Refining a nanobody against the RimP C-terminal domain

An exposed strand poses a particular chemical problem: its backbone offers hydrogen bonds only to a partner in the right geometry, while the side chains around it mix oily surface with charge. A binding loop has to accommodate all of these at once. Here the target is a bacterial ribosome maturation factor RimP C-terminal domain-containing protein, and the binder is a 125-residue nanobody. Every structure and outcome below is a computed prediction, not a laboratory measurement.

Target sequence: MAAIGTGRGPAPQEIKSFVGRKVRLELSPGSPLGDSLVGTLVGTIDAADGLVAVLEPEGRPGARVSCHYHYIRAIRPL

Starting nanobody: QVQLVESGGGSVQAGGSLRLSCAASGKIDSAFTIGWFRQAPGKEREGVAALRLGDGSTYYADSVKGRFTVSLDNAKNTVYLQMNSLKPEDTALYYCAADRFIGPIILNRRLFFYWGQGTQVTVSA

Backbone model:
């Protein structure tokens, strides 16, 4: 593991491969939602400064969380 | 469930000021971002400014930087859009919208699920 937390965050292509799946994201320190987030990856957006993952959080149908990929340290299927 | 209600719209001459309010109710947390969008007739809804509740991070479209300011009143769960030096091209229906962002705020309407009803701002020459 590289030093400050994300030494090896998932590449955009890896994140895209989880679209449609329930996942757990491990998040960068200081995240307003804590160190992890569970939800369904409903899609991604290619933004000017990188990929944005769009999730529907577990237990909150219709809600969204948009997370820029630099803040994702790991993504795991559930 | 989050509900958003805008108010404060009206008519003003160019160079004038207006303050819009967005009152939020329901389940709101520190990841929530309140964004302001506007839509002129025949145009797409575009992002104007936003504020994330938990850390106060802000974003402004280039067309409004230096003229518009967003602020938060935590006691009332209300975000304000202070609009100064208004121009006729600021005429639009203004909406507040909300959702959660981790990382940079991106004012793309497709990233916001919760929307208010809109409040009209008209700026005459």
């Amino acid at each position: 593991m590289a030093a400050i937390g994300t030494g090896r965050g998932p590449a955009p292509q890896e994140i895209k491969s989880f679209v449609g799946r329930k996942v757990r994201l491990e998040l960068s320190p200081g995240s307003p939602l804590g160190d992890s987030l569970v939800g369904t990856l409903v899609g991604t957006i290619d933004a000017a400064d990188g990929l944005v993952a769009v999730l529907e959080p577990e237990g909150r149908p219709g809600a969204r969380v948009s997370c820029h990929y630099h803040y994702i340290r790991a993504i795991r299927p559930l | 469930q989050v509900q958003l209600v805008e108010s404060g719209g009206g008519s003003v001459q160019a160079g004038g000021s207006l303050r819009l309010s967005c009152a939020a109710s329901g389940k709101i947390d520190s990841a929530f971002t309140i964004g302001w969008f506007r839509q002129a007739p025949g145009k797409e809804r575009e992002g104007v400014a936003a504020l994330r509740l938990g850390d106060g991070s802000t974003y402004y479209a280039d067309s409004v930087k230096g003229r518009f300011t967003v602020s938060l009143d935590n006691a009332k769960n209300t975000v304000y859009l202070q609009m100064n030096s208004l121009k006729p091209e600021d005429t639009a229906l203004y909406y507040c919208a909300a959702d959660r962002f981790i990382g940079p705020i991106i004012l793309n309407r497709r990233l916001f699920f919760y929307w208010g009803q809109g409040t009209q701002v008209t700026v005459s020459a």

Numbering runs sequentially along each chain, without an antibody scheme. Swaps are always in the binder, and each mutant is made from and compared with the template, the best design so far.

At the start, CDR3 makes most of the contacts. Binder R100 and I102 pair backbone to backbone with the target's strand, R100 at S66 and I102 at S66 and H68. The I102 side chain sits among target L27, L33, V65, C67 and Y71, while A31 in CDR1 rests against target P32 and L33.

1. F101M is likely, relative to the template, to benefit binding. This CDR3 phenylalanine lay against target S66, which the methionine only grazes. Binder R100 gains contact with target L33 and binder L111 with target S66, though binder P104 leaves target Y71. A slimmer, flexible side chain may let its neighbors settle. The swap is kept.

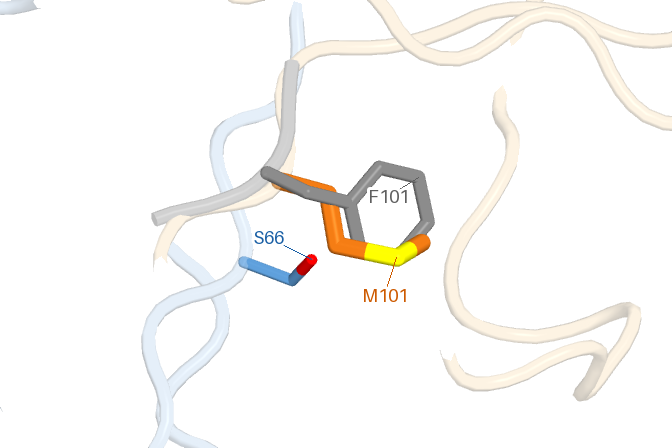
F101M beside target S66, with the old side chain gray, the new one orange and target residues blue. Throughout, dashed lines are the polar contacts of just the one model drawn; the text counts only contacts that most of the models share.

2. The S30T+P104N+L111V+Y114H mutant is predicted to underperform the template by a wide margin. No reliable complex emerges. In the template, P104 meets target H68, and L111 covers target I45, V52 and S66, whereas S30 and Y114 only brush target P32 and A63, respectively. Losing proline's rigidity or leucine's reach could matter, but the swaps cannot be separated.

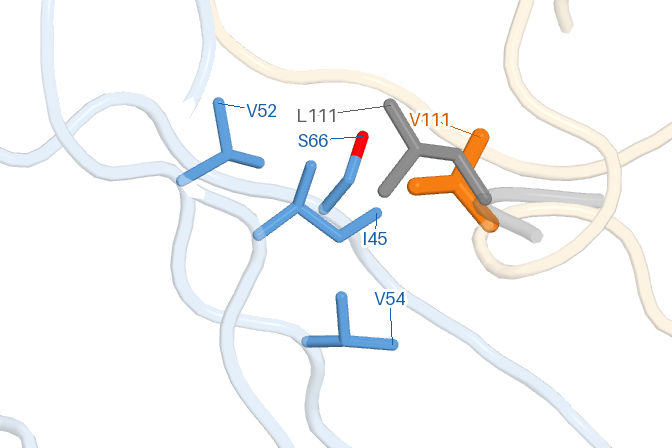
L111V with target I45, V52, V54 and S66.

3. Should D99L+L111Q be adopted, the target is expected to be held far more weakly. The model cannot place this binder with confidence. Leucine cannot make the hydrogen bond from D99 to the backbone of target R64, and glutamine puts a polar amide where L111 met target I45 and V52. Either could be costly, and the template stands.

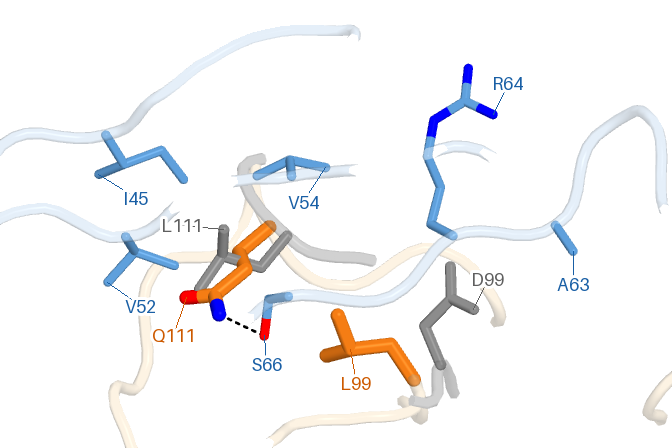
L111Q and D99L with target I45, V52, V54, A63, R64 and S66.

4. Binding is evaluated for D29F+Y114F, which hurts it severely in the prediction. The docking becomes uncertain. D29, in CDR1, had no consistent target contact, and Y114 only skimmed target A63, so the contacts do not explain the loss.

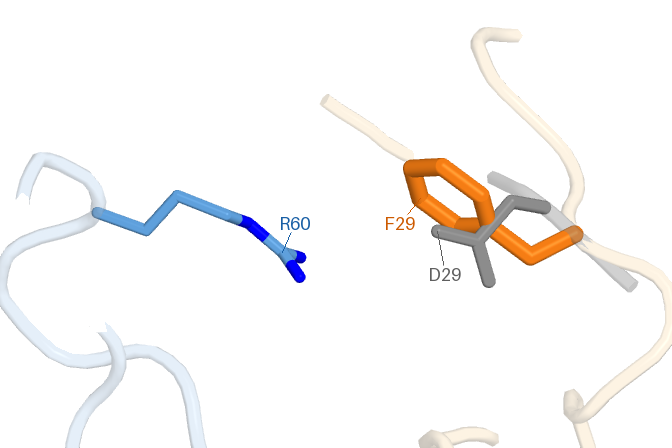
D29F near target R60.

5. Once R100K+L111Y is introduced, the nanobody becomes a much weaker predicted binder. No dependable pose is found. R100 lay against target L33 and V65 and hydrogen-bonded to target S66, but also sat near the like charge of target R60. Lysine keeps that charge, while tyrosine may be too bulky for the place of L111 beside target I45 and V52. Neither can be blamed alone.

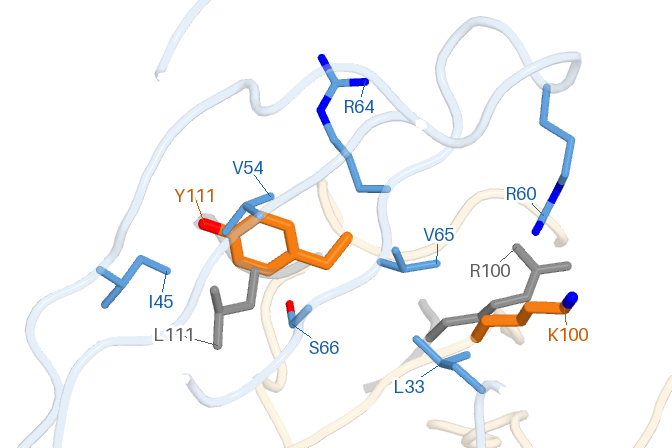
R100K and L111Y with target L33, I45, V54, R60, R64, V65 and S66.

6. For R100E, the computed effect on binding is favorable. Glutamate forms a salt bridge with target R60 and retains the V65 contact and the backbone pairing with S66. Binder D99 shifts its hydrogen bond from target R64 to S66, binder P104 regains target Y71, and binder L111 loses target S66. Turning repulsion into attraction is the probable gain, and this becomes the template.

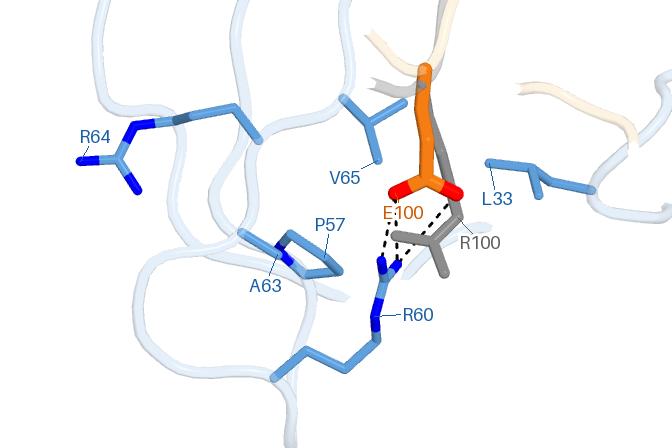
R100E with target L33, P57, R60, A63, R64 and V65.

7. I102Q+G103I is likely to be highly detrimental to binding. The predicted complex is unreliable. Glutamine brings a polar group into the largely hydrophobic pocket around target L27, L33 and C67. Isoleucine adds branched bulk where G103 passed lightly over target H68 and Y71. Both are plausible liabilities.

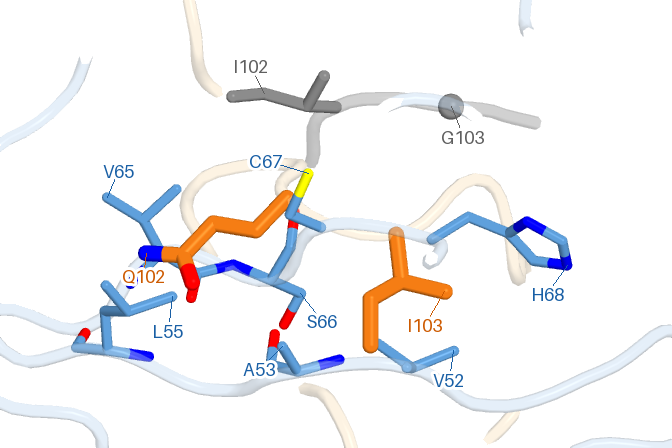
I102Q and G103I overlaid on the template's pose, with target V52, A53, L55, V65, S66, C67 and H68.

8. The D29N+S30A mutant outperforms the template in modelled binding. Before and after, position 29 just brushes target L33 and R60, and position 30 target P32. These unchanged CDR1 contacts offer no explanation. Both swaps are carried forward.

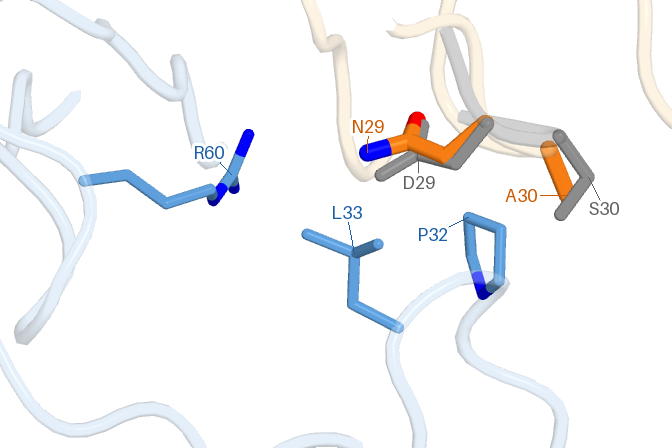
D29N and S30A with target P32, L33 and R60.

9. With D99L+F112Y adopted, the target is predicted to be held more tightly. Leucine gives up the hydrogen bond to target S66 for a glancing touch, and position 112 makes no regular contact either way. Binder M101 now lies against target V52, S66 and H68, although binder I102, I106 and F113 lose target V65, A47 and G62, respectively. The loop may be seating itself better, and both swaps are kept. Tolerance of D99L here casts suspicion on L111Q in mutant 3, though the template has since changed.

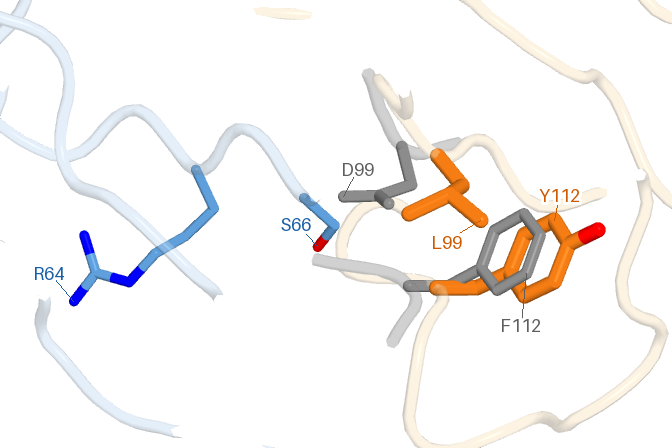
D99L and F112Y with target R64 and S66.

10. Evaluated alone, P104W does great harm to predicted binding. Tryptophan keeps proline's contacts with target H68 and Y71, and also touches and hydrogen-bonds to target D49. The added contacts do not account for the result. Proline may instead matter by restricting the loop's backbone, so it stays.

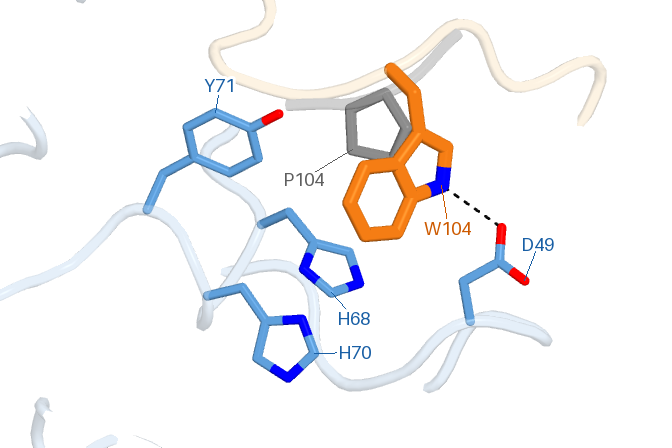
P104W with target D49, H68, H70 and Y71.

11. Once F113D is introduced, the nanobody is neither a tighter nor a weaker binder in the model. The phenylalanine touched target V54 and R64. Aspartate keeps only R64, with no salt bridge seen, while binder I106 regains target A47. The ring seems dispensable, but the template is unchanged.

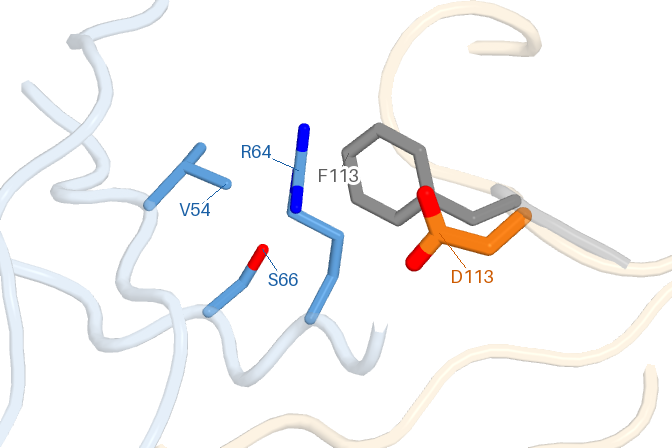
F113D with target V54, R64 and S66.

12. For G103T+Y114F, the predicted effect is strongly unfavorable. The binder's placement is left in doubt. G103 skimmed target H68 and Y71, and Y114 skimmed target A63 and R64. Threonine may restrict a backbone that needs glycine's freedom, but Y114F also featured in mutant 4, so the missing hydroxyl is another suspect.

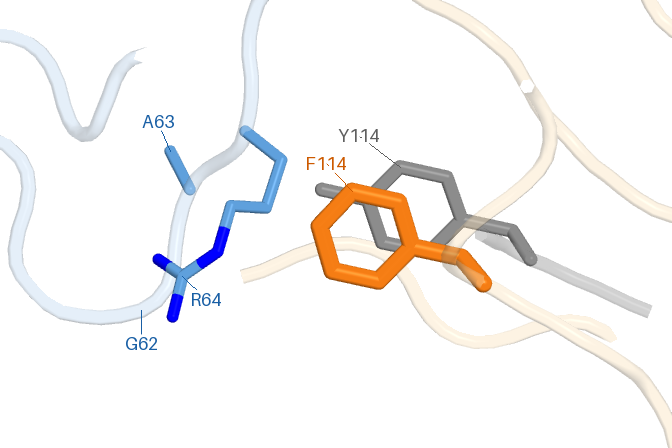
Y114F with target G62, A63 and R64.

13. E100Q is likely to be detrimental to binding. Glutamine preserves the contact with target V65 and the backbone pairing with S66, and binder I106 picks up target A47, but the salt bridge to target R60 disappears. Since the two side chains are nearly the same shape, this points to the negative charge itself as useful. E100 stays.

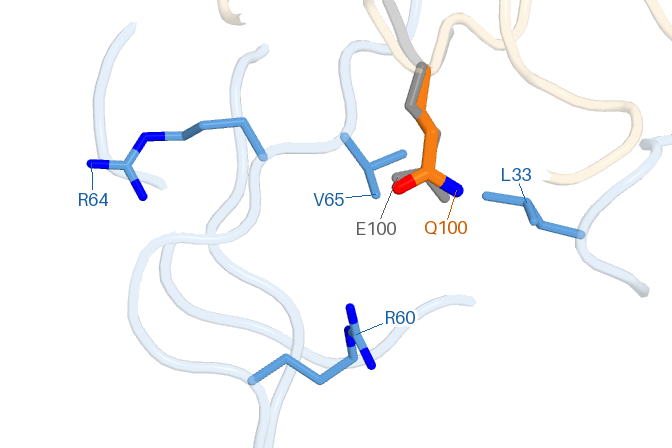
E100Q with target L33, R60, R64 and V65.

14. The G103D+R110H mutant's computed binding falls far short of the template's. No trustworthy pose results. Aspartate adds bulk and charge beside target H68 and Y71, while histidine shortens the side chain with which R110 lay against target I45. Either change could unseat CDR3.

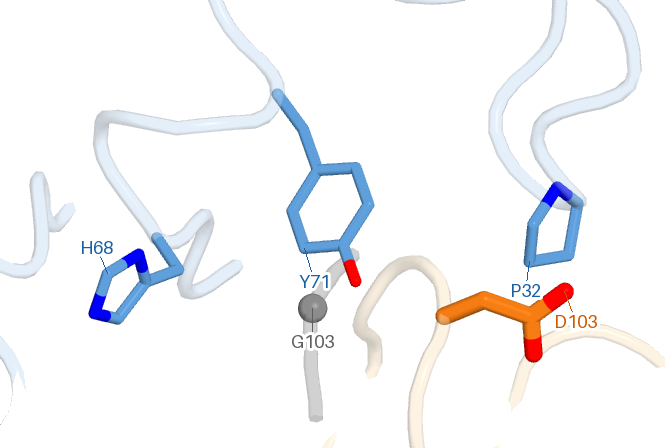
G103D with target P32, H68 and Y71.

15. Should I28L+N108D+R109P+F113D be adopted, a tighter hold on the target is expected. Positions 28 and 109 stay out of regular contact, D108 newly grazes target A47, and D113 keeps target R64 but loses V54. Binder I106 again reaches target A47. F113D alone was neutral, so the gain probably involves the other swaps, perhaps through proline stiffening CDR3. All are carried forward.

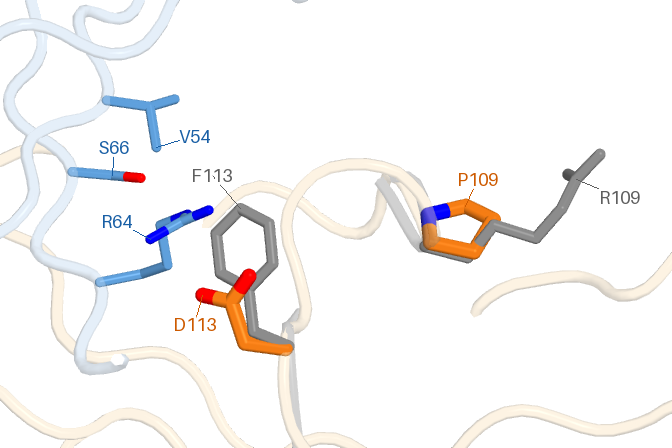
F113D and R109P with target V54, R64 and S66.

16. Binding is evaluated for G103N+R110Q, which sharply reduces it in the model. The complex cannot be resolved with confidence. R110 had rested against target I45 and hydrogen-bonded to the backbone of target D46, which the shorter glutamine may not reach. Asparagine also replaces the glycine beside target H68 and Y71, so the cause remains ambiguous.

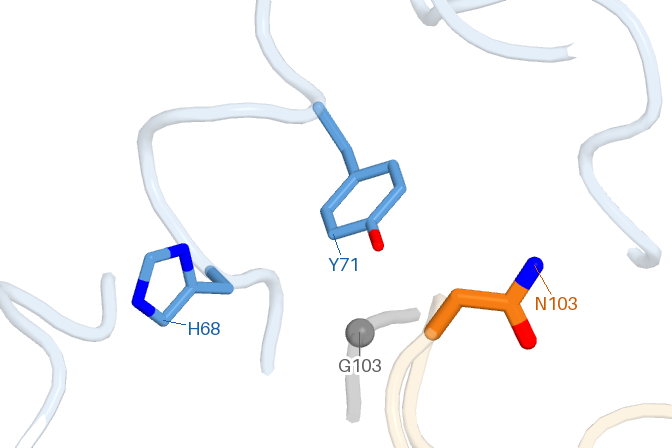
G103N with target H68 and Y71.

17. Once A30V+I102L is introduced, predicted binding is about the same. Valine grazes target P32 as alanine did. Leucine keeps the backbone pairing and the contacts with target L27, L33, C67 and Y71, and adds target S31 and P32. The pocket appears to accept either isomer, and the template is retained.

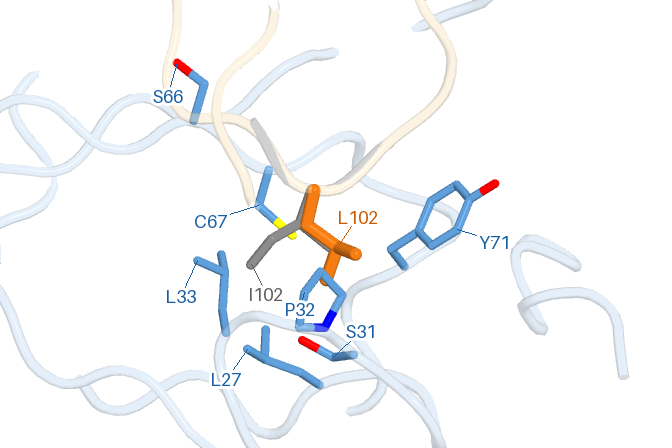
I102L with target L27, S31, P32, L33, S66, C67 and Y71.

The best design overall is mutant 15, which carries I28L+D29N+S30A+D99L+R100E+F101M+N108D+R109P+F112Y+F113D. Its interface is modelled with confidence, and its predicted binding is far better than that of the starting nanobody.

Final nanobody: QVQLVESGGGSVQAGGSLRLSCAASGKLNAAFTIGWFRQAPGKEREGVAALRLGDGSTYYADSVKGRFTVSLDNAKNTVYLQMNSLKPEDTALYYCAALEMIGPIILDPRLYDYWGQGTQVTVSA

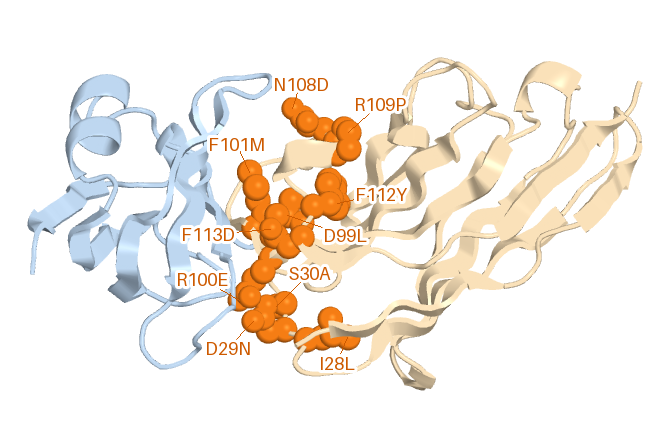
The final complex, with the target pale blue, the binder pale orange and side chains that differ from the start as orange spheres.

The predictions favor a CDR3 that pairs its backbone with target S66 and H68 through positions 100 and 102. Around that pairing, they favor glutamate at 100 facing target R60, flexible methionine at 101 across target V52, S66 and H68, and isoleucine or leucine at 102 in the pocket of target L27, L33, C67 and Y71. Binder A31 supports this core against target P32 and L33, as does binder I106 against target A47. Position 113 needs no aromatic ring beside target R64.

The predictions argue against a positive or neutral replacement for E100 and against tryptophan in place of P104. They also favor keeping binder G103, R110, L111 and Y114, and avoiding a polar side chain at 102. That advice is less certain, because those changes fared badly only in combination with other swaps.